# A helical minibinder against a Trm112 family protein

The starting design is a 94-residue minibinder that rests helices 1 and 4 against a Trm112 family protein from a Gammaproteobacteria bacterium.

Target sequence: MDKKLLSILCCPVTHKGLSLARSSVLSSVNTAIEAGELLNRDGAVVTEKLKEALVTDDGKTLYPINDGIPVLLEGEACALDQLR

Starting design: GEEEEKLFKEAVKLLEILVAGQEKEVRKKLKEIIEAVKSGDLKKALKSYKKAKKYMKEDPNLRRLMKLVFMINAKKGNRPEYLKIIIEDLEEAQ

Co-folded model of the target and the binder:
Amino acid sequence: MDKKLLSILCCPVTHKGLSLARSSVLSSVNTAIEAGELLNRDGAVVTEKLKEALVTDDGKTLYPINDGIPVLLEGEACALDQLR
Amino acid sequence: GEEEEKLFKEAVKLLEILVAGQEKEVRKKLKEIIEAVKSGDLKKALKSYKKAKKYMKEDPNLRRLMKLVFMINAKKGNRPEYLKIIIEDLEEAQ
């Protein structure tokens, strides 16, 4: 993920800032993905493990990064309160 | 340089993702801007921008990515009067 892009982007819903997900967050998310337990906001089960992701400043919402490009669409976002 | 060209390509890819999430008619109009910028047709870019700028109002990421793409294009030594109009308009919308 290019840092210059990250510096200008925001959550498309709340307009709050974004940062790279820490490895502990990615591990928890990927465990849920492997278990088939992670839903995005469109209601689809997320099936692909994430190498990178963005998290909103409030820590509540995750957006996947695919091949270095963040998917900043509301429907692709995942609420992190799904994690144990 | 190569860093700016990589940034431009990545910004265009993200812009295309955000545009694909729009309704069909909005998507078509926003894609015209992107294609004009990619081809270097600055007059067409300004015309397409004027028609479509209202559709970028509610999405700060669309505006910020468009501004970045136009700013990088202006730095390539092109005469920038068309791009300057667009960039200043996008700055005021922030």

Binder helix 1 runs from the target's K4 and L5 across its largely nonpolar loop at I69 to L73. Helix 4 covers the target's I8, L9, C10 and H15. All structures and effects here come from a structural model, so they are plausible predictions that no experiment has checked.

Each candidate mutates the running best, initially the starting design. Residues belong to the binder unless assigned to the target.

## The contact helices and their surroundings

The first candidate combines K13→Q and L65→R, and predicted binding is greatly reduced. K13 lay against target I69 and L65 against target L9, but now the binder cannot be placed reliably. Burying a charge beside leucine is a likely cause.

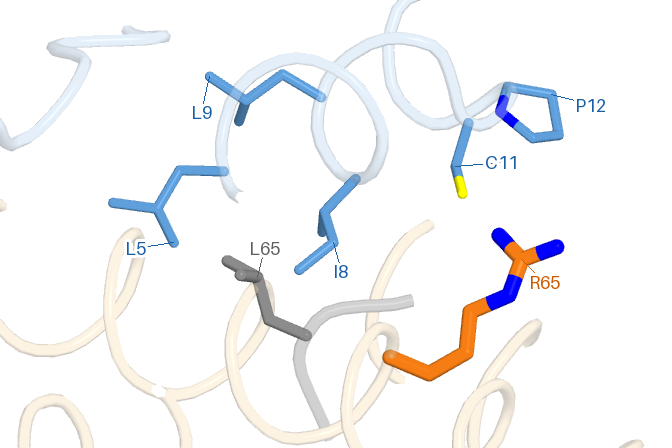
L65→R is shown near target I8, L9 and P12, with the old side chain gray, the new one orange and target residues blue. In every panel, a dashed line is a polar contact in that particular model; some don't hold up in repeat predictions, and the text doesn't count them.

With V69→A and F70→I in helix 4, predicted binding is improved, and both carry forward. Neither position touches the target consistently, before or after. Elsewhere, the E58 backbone gains a hydrogen bond to target H15 and D59 meets target P12, so the smaller side chains may let the binder settle differently.

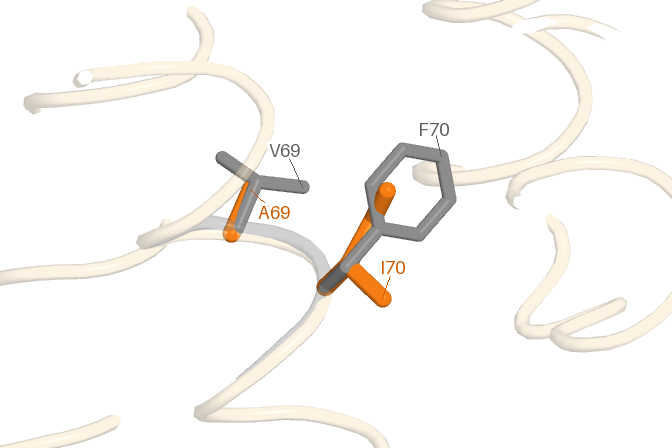
V69→A and F70→I are shown with no target residue nearby.

The candidate carrying L14→T, G21→A and K54→P is predicted to bind better and becomes the running best. T14 keeps leucine's contact with target P70 but gives up target L9 and I69. The new methyl of A21 rests on target L73, which glycine only grazed, while position 54 stays off the interface. L7 and E10 also gain contacts with target D2, and I17 with target V71. Helix 1 may fit more closely, though no single mutation can be credited.

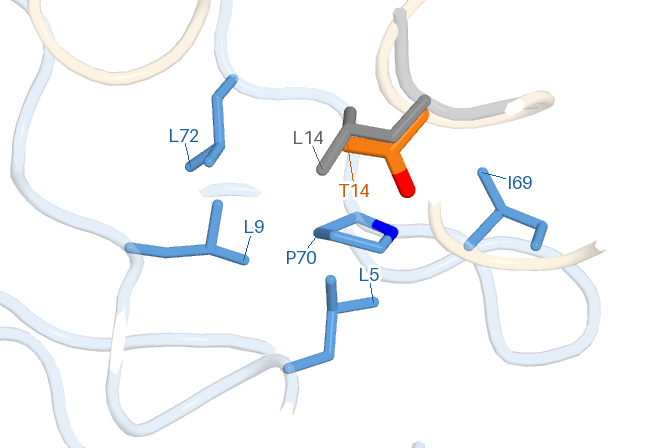
L14→T is shown with target L9, I69 and P70.

E23→P, E32→K and E35→K leave predicted binding essentially unchanged and are not kept. These loop and helix 2 positions make no lasting target contact in either form.

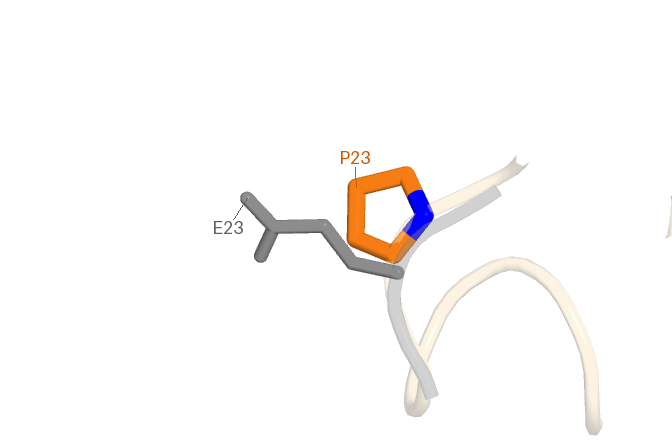
E23→P is shown without neighboring target residues.

## Around target I8 and L72

Combining A21→I, P60→I and R64→Y sharply reduces predicted binding. I21 still meets target L73, but I60 loses proline's contact with target C10. Y64 touches target I8 without arginine's hydrogen bond to its backbone, and the E58 and D59 contacts disappear. The start of helix 4 probably sits less well.

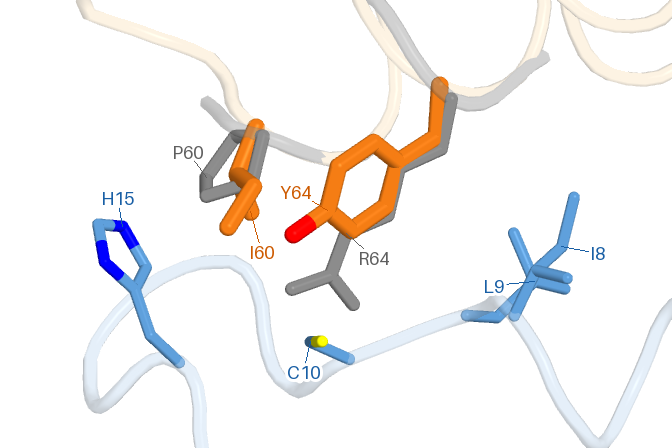
P60→I and R64→Y are shown with target I8, L9, C10 and H15.

A candidate with E10→F, L18→Y and L68→M is predicted to bind much worse. F10 trades a hydrogen bond to the target's D2 backbone for contact with target L5 and G68. Y18 adds hydrogen bonds to the target backbone at P70 and L72, and M68 reaches target L5 as well as I8. However, I17 leaves target V71 and L73, suggesting that the new side chains displace existing packing.

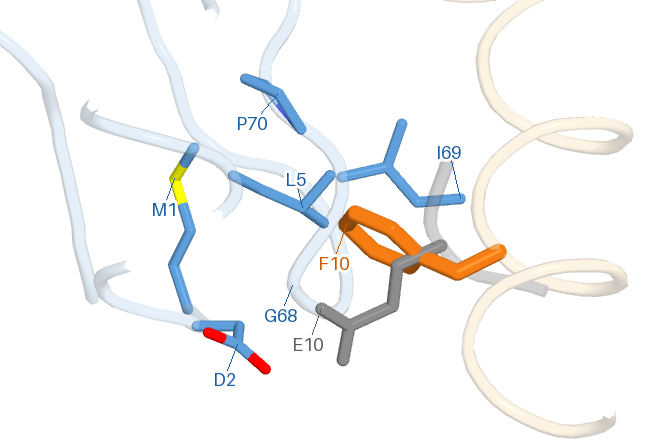
E10→F is shown among target D2, L5, G68 and I69.

After A20→K and E58→N, predicted binding is about the same, so the running best stands. Position 20 stays out of steady contact, and N58 preserves the hydrogen bond to target H15. That bond uses the binder's backbone, which may explain the tolerance.

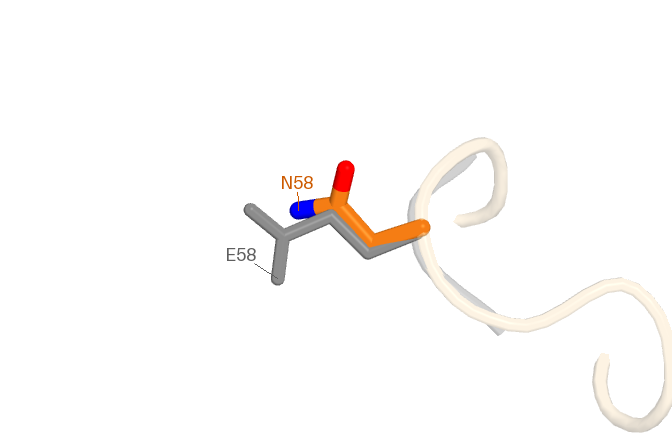
E58→N is shown with no target residue close enough to draw.

Pairing I17→M with N61→L greatly reduces predicted binding. I17 lay on target V71 and L73, while N61 touched target L9 and hydrogen-bonded to the target's C10 backbone. Leucine's side chain cannot make that bond, which may be why no dependable bound arrangement emerges.

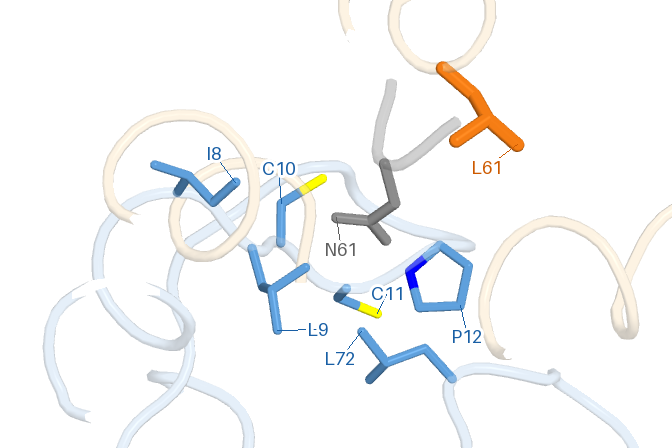
N61→L is overlaid on the earlier design's pose near target L9, C10 and P12.

With I17→K and A21→D, the binder is predicted to bind far worse. Both original residues touched target L73, and the candidate's placement is uncertain. Charged groups probably lose too much hydration against this nonpolar patch.

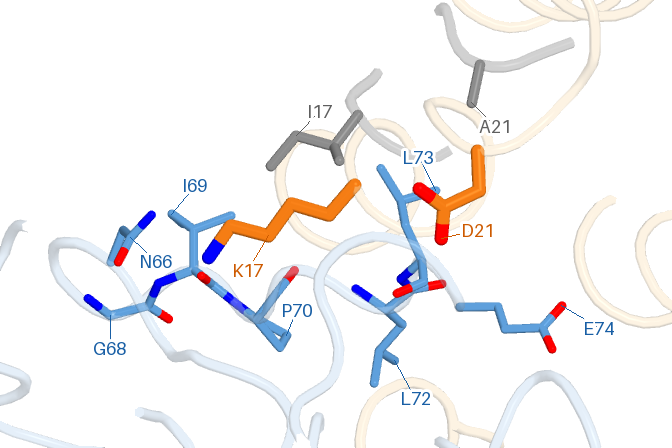
I17→K and A21→D are laid onto the earlier design's pose beside target I69, L72 and L73.

## The supporting helices and the target's backbone

L30→F in helix 2 and K50→F in helix 3 improve predicted binding, and both join the running best. Neither position holds a target contact before or after, so contacts do not explain the gain. The aromatic rings might firm up the binder's own fold.

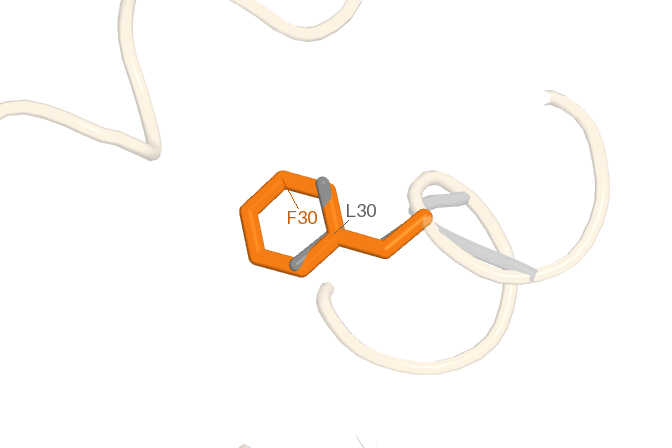
L30→F is shown with no target residue in range.

When E10→A accompanies N61→I, predicted binding is greatly reduced. Neither replacement can supply the original side-chain hydrogen bonds to the target backbone at D2 and C10, and the model finds no convincing placement.

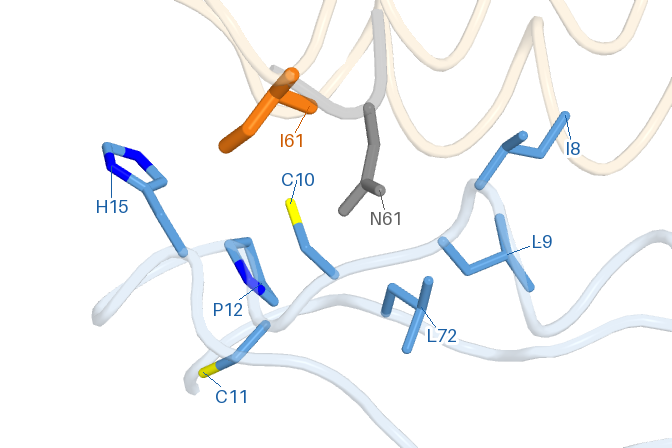
N61→I is shown near target L9, C10, P12 and H15.

L18→Q, R64→Y and L68→V give a candidate predicted to bind much worse. Q18 stays on target L72 and adds a hydrogen bond to its backbone. Y64 and V68 still touch target I8, but arginine's hydrogen bond is lost, as is the one from E58 to target H15. The new polar contact apparently cannot compensate.

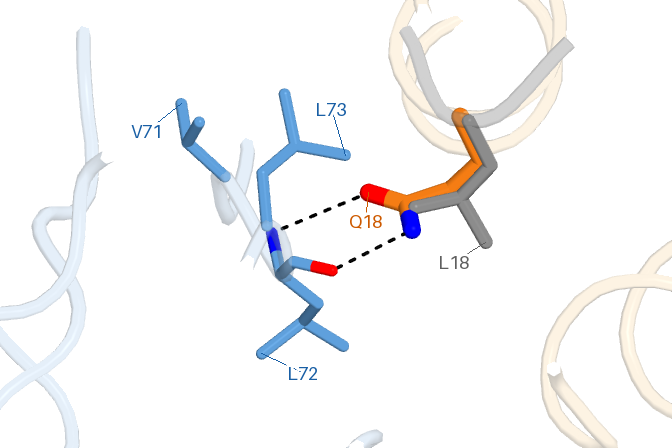
L18→Q is shown beside target V71, L72 and L73.

## Around target D2 and C10

Predicted binding is effectively unchanged by E10→L with E32→K, and neither is kept. L10 touches target D2, giving up glutamate's hydrogen bond there and its contact with target I69. L7 also leaves target D2, and position 32 remains off the interface. Removing the repulsion between E10 and target D2 may offset these losses.

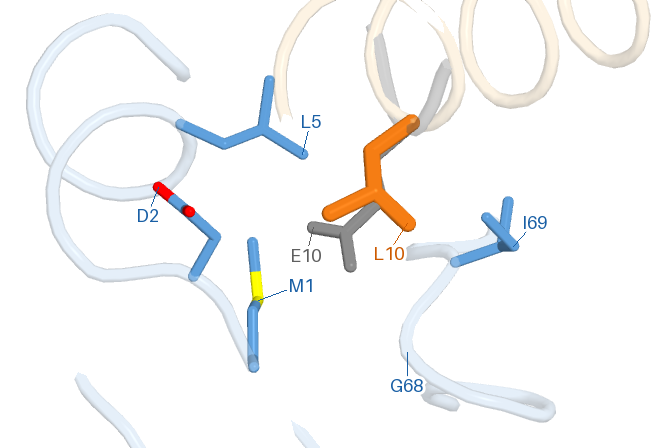
E10→L is shown with target D2, L5 and I69.

Pairing E10→L with E58→N also leaves predicted binding about level, and the running best stays. L10 behaves as before, while N58 only brushes target P12 and H15 in place of the backbone hydrogen bond. Neither position's hydrogen bond appears essential.

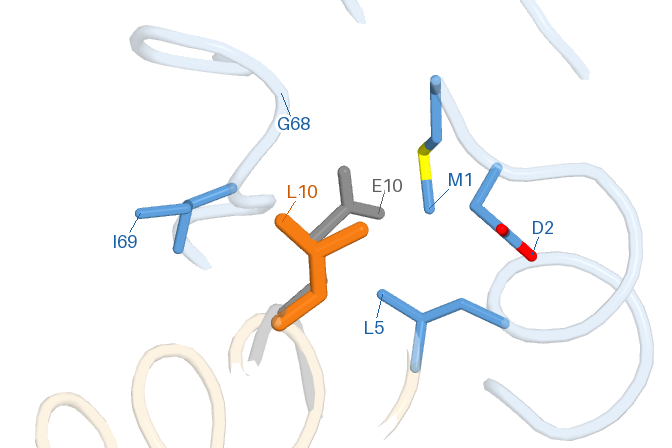
E10→L is shown near target M1, D2 and I69.

The combination of E10→A and N61→A is predicted to bind far worse. The side chains that bonded to target D2 and C10 are gone, and the binder has no well-defined seat. Since position 10 tolerates leucine, losing N61 is the likelier cause, although neither alanine is tested alone.

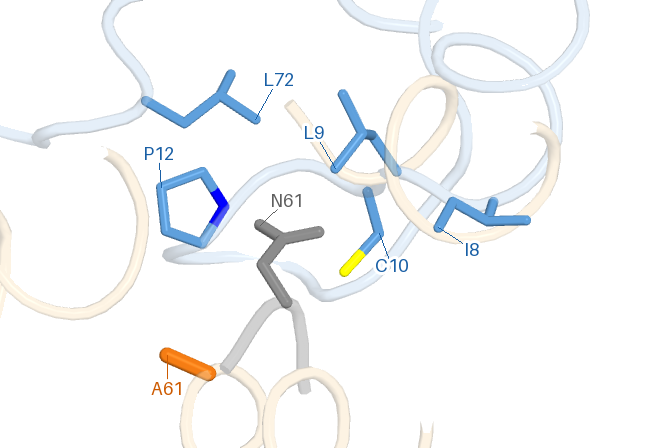
N61→A is overlaid on the earlier design's pose near target I8, L9 and C10.

## Along both contact helices

K13→I together with L68→I strongly reduces predicted binding. The isoleucines retain the contacts with target I69 and I8 respectively, but L7 loses target D2 and I17 loses target V71. Branching close to the backbone may shift how the helices sit.

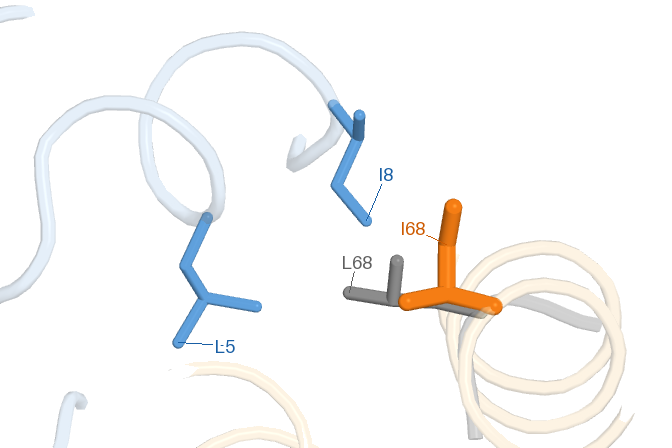
L68→I is shown with target L5 and I8.

For P60→S with N61→R, predicted binding is again greatly reduced. The original pair covered target L9, C10 and H15, whereas this candidate cannot be positioned with confidence. Serine offers less nonpolar surface, and arginine is probably too long to reproduce asparagine's hydrogen bond.

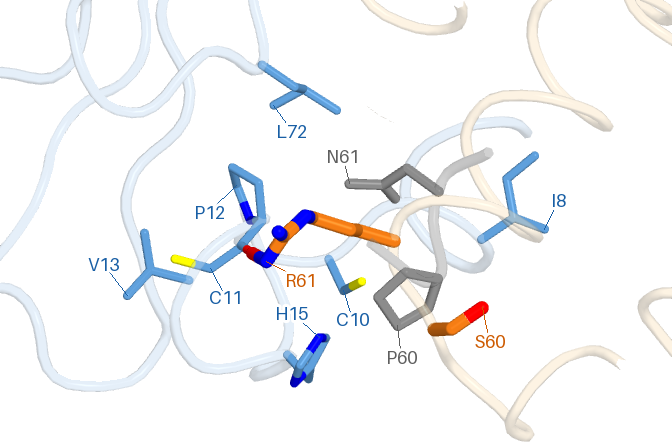
P60→S and N61→R are shown near target C10, P12 and H15.

A candidate bearing E10→Q and L18→F is predicted to bind much worse. Q10 keeps the hydrogen bond to target D2 without the charge repulsion, and F18 touches target L73 as well as L72. These contacts do not explain the drop, though the ring may fit less comfortably than leucine.

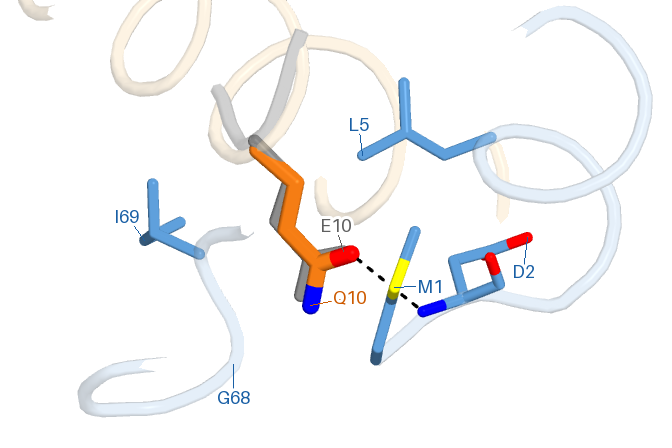
E10→Q is shown beside target D2, L5 and I69.

With R64→F and L68→F, predicted binding is sharply reduced. Both original residues lay against target I8, and no trustworthy complex now emerges. Phenylalanine cannot replace arginine's hydrogen bond, and the rings may crowd the site.

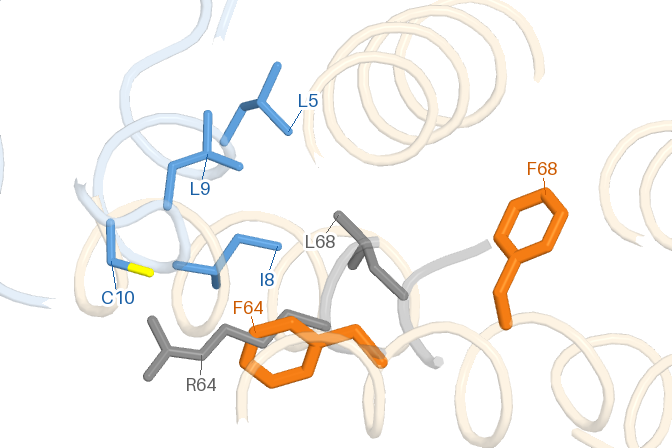
R64→F and L68→F are laid onto the earlier design's pose near target L5, I8 and L9.

## The whole interface

The best design overall carries L14→T, G21→A, L30→F, K50→F, K54→P, V69→A and F70→I. It is predicted to bind far better than the start, with a confidently modelled interface.

Final design: GEEEEKLFKEAVKTLEILVAAQEKEVRKKFKEIIEAVKSGDLKKALKSYFKAKPYMKEDPNLRRLMKLAIMINAKKGNRPEYLKIIIEDLEEAQ

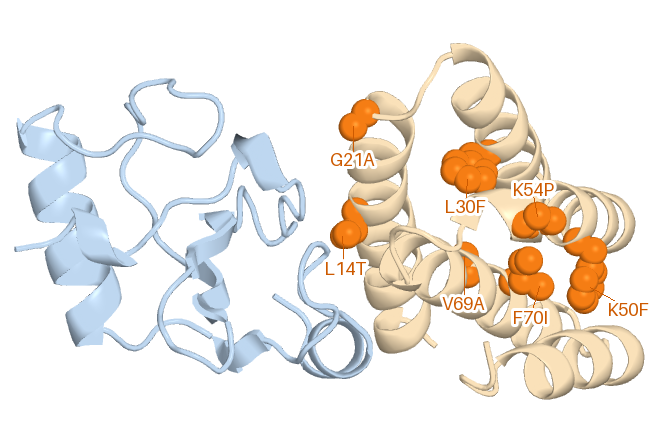
The final complex shows the target in pale blue, the binder in pale orange and side chains that differ from the start as orange spheres.

On helix 4, the predictions favor N61 and R64 bonding to the target backbone at C10 and I8, surrounded by nonpolar P60, L65 and L68. On helix 1, they favor aliphatic I17 and L18 against target V71 to L73, with small T14 and A21 alongside and K13 on target I69. Because mutations always come in groups, these individual preferences remain inferences.

Position 10 tolerates leucine and position 58 asparagine, and changes away from the interface can improve predicted binding. The predictions argue against replacing N61, putting charges at 17, 21 or 65, or placing aromatic rings at 18 or 64. Above all, they favor keeping helix 4's hydrogen bonds to the target backbone within closely fitting nonpolar packing.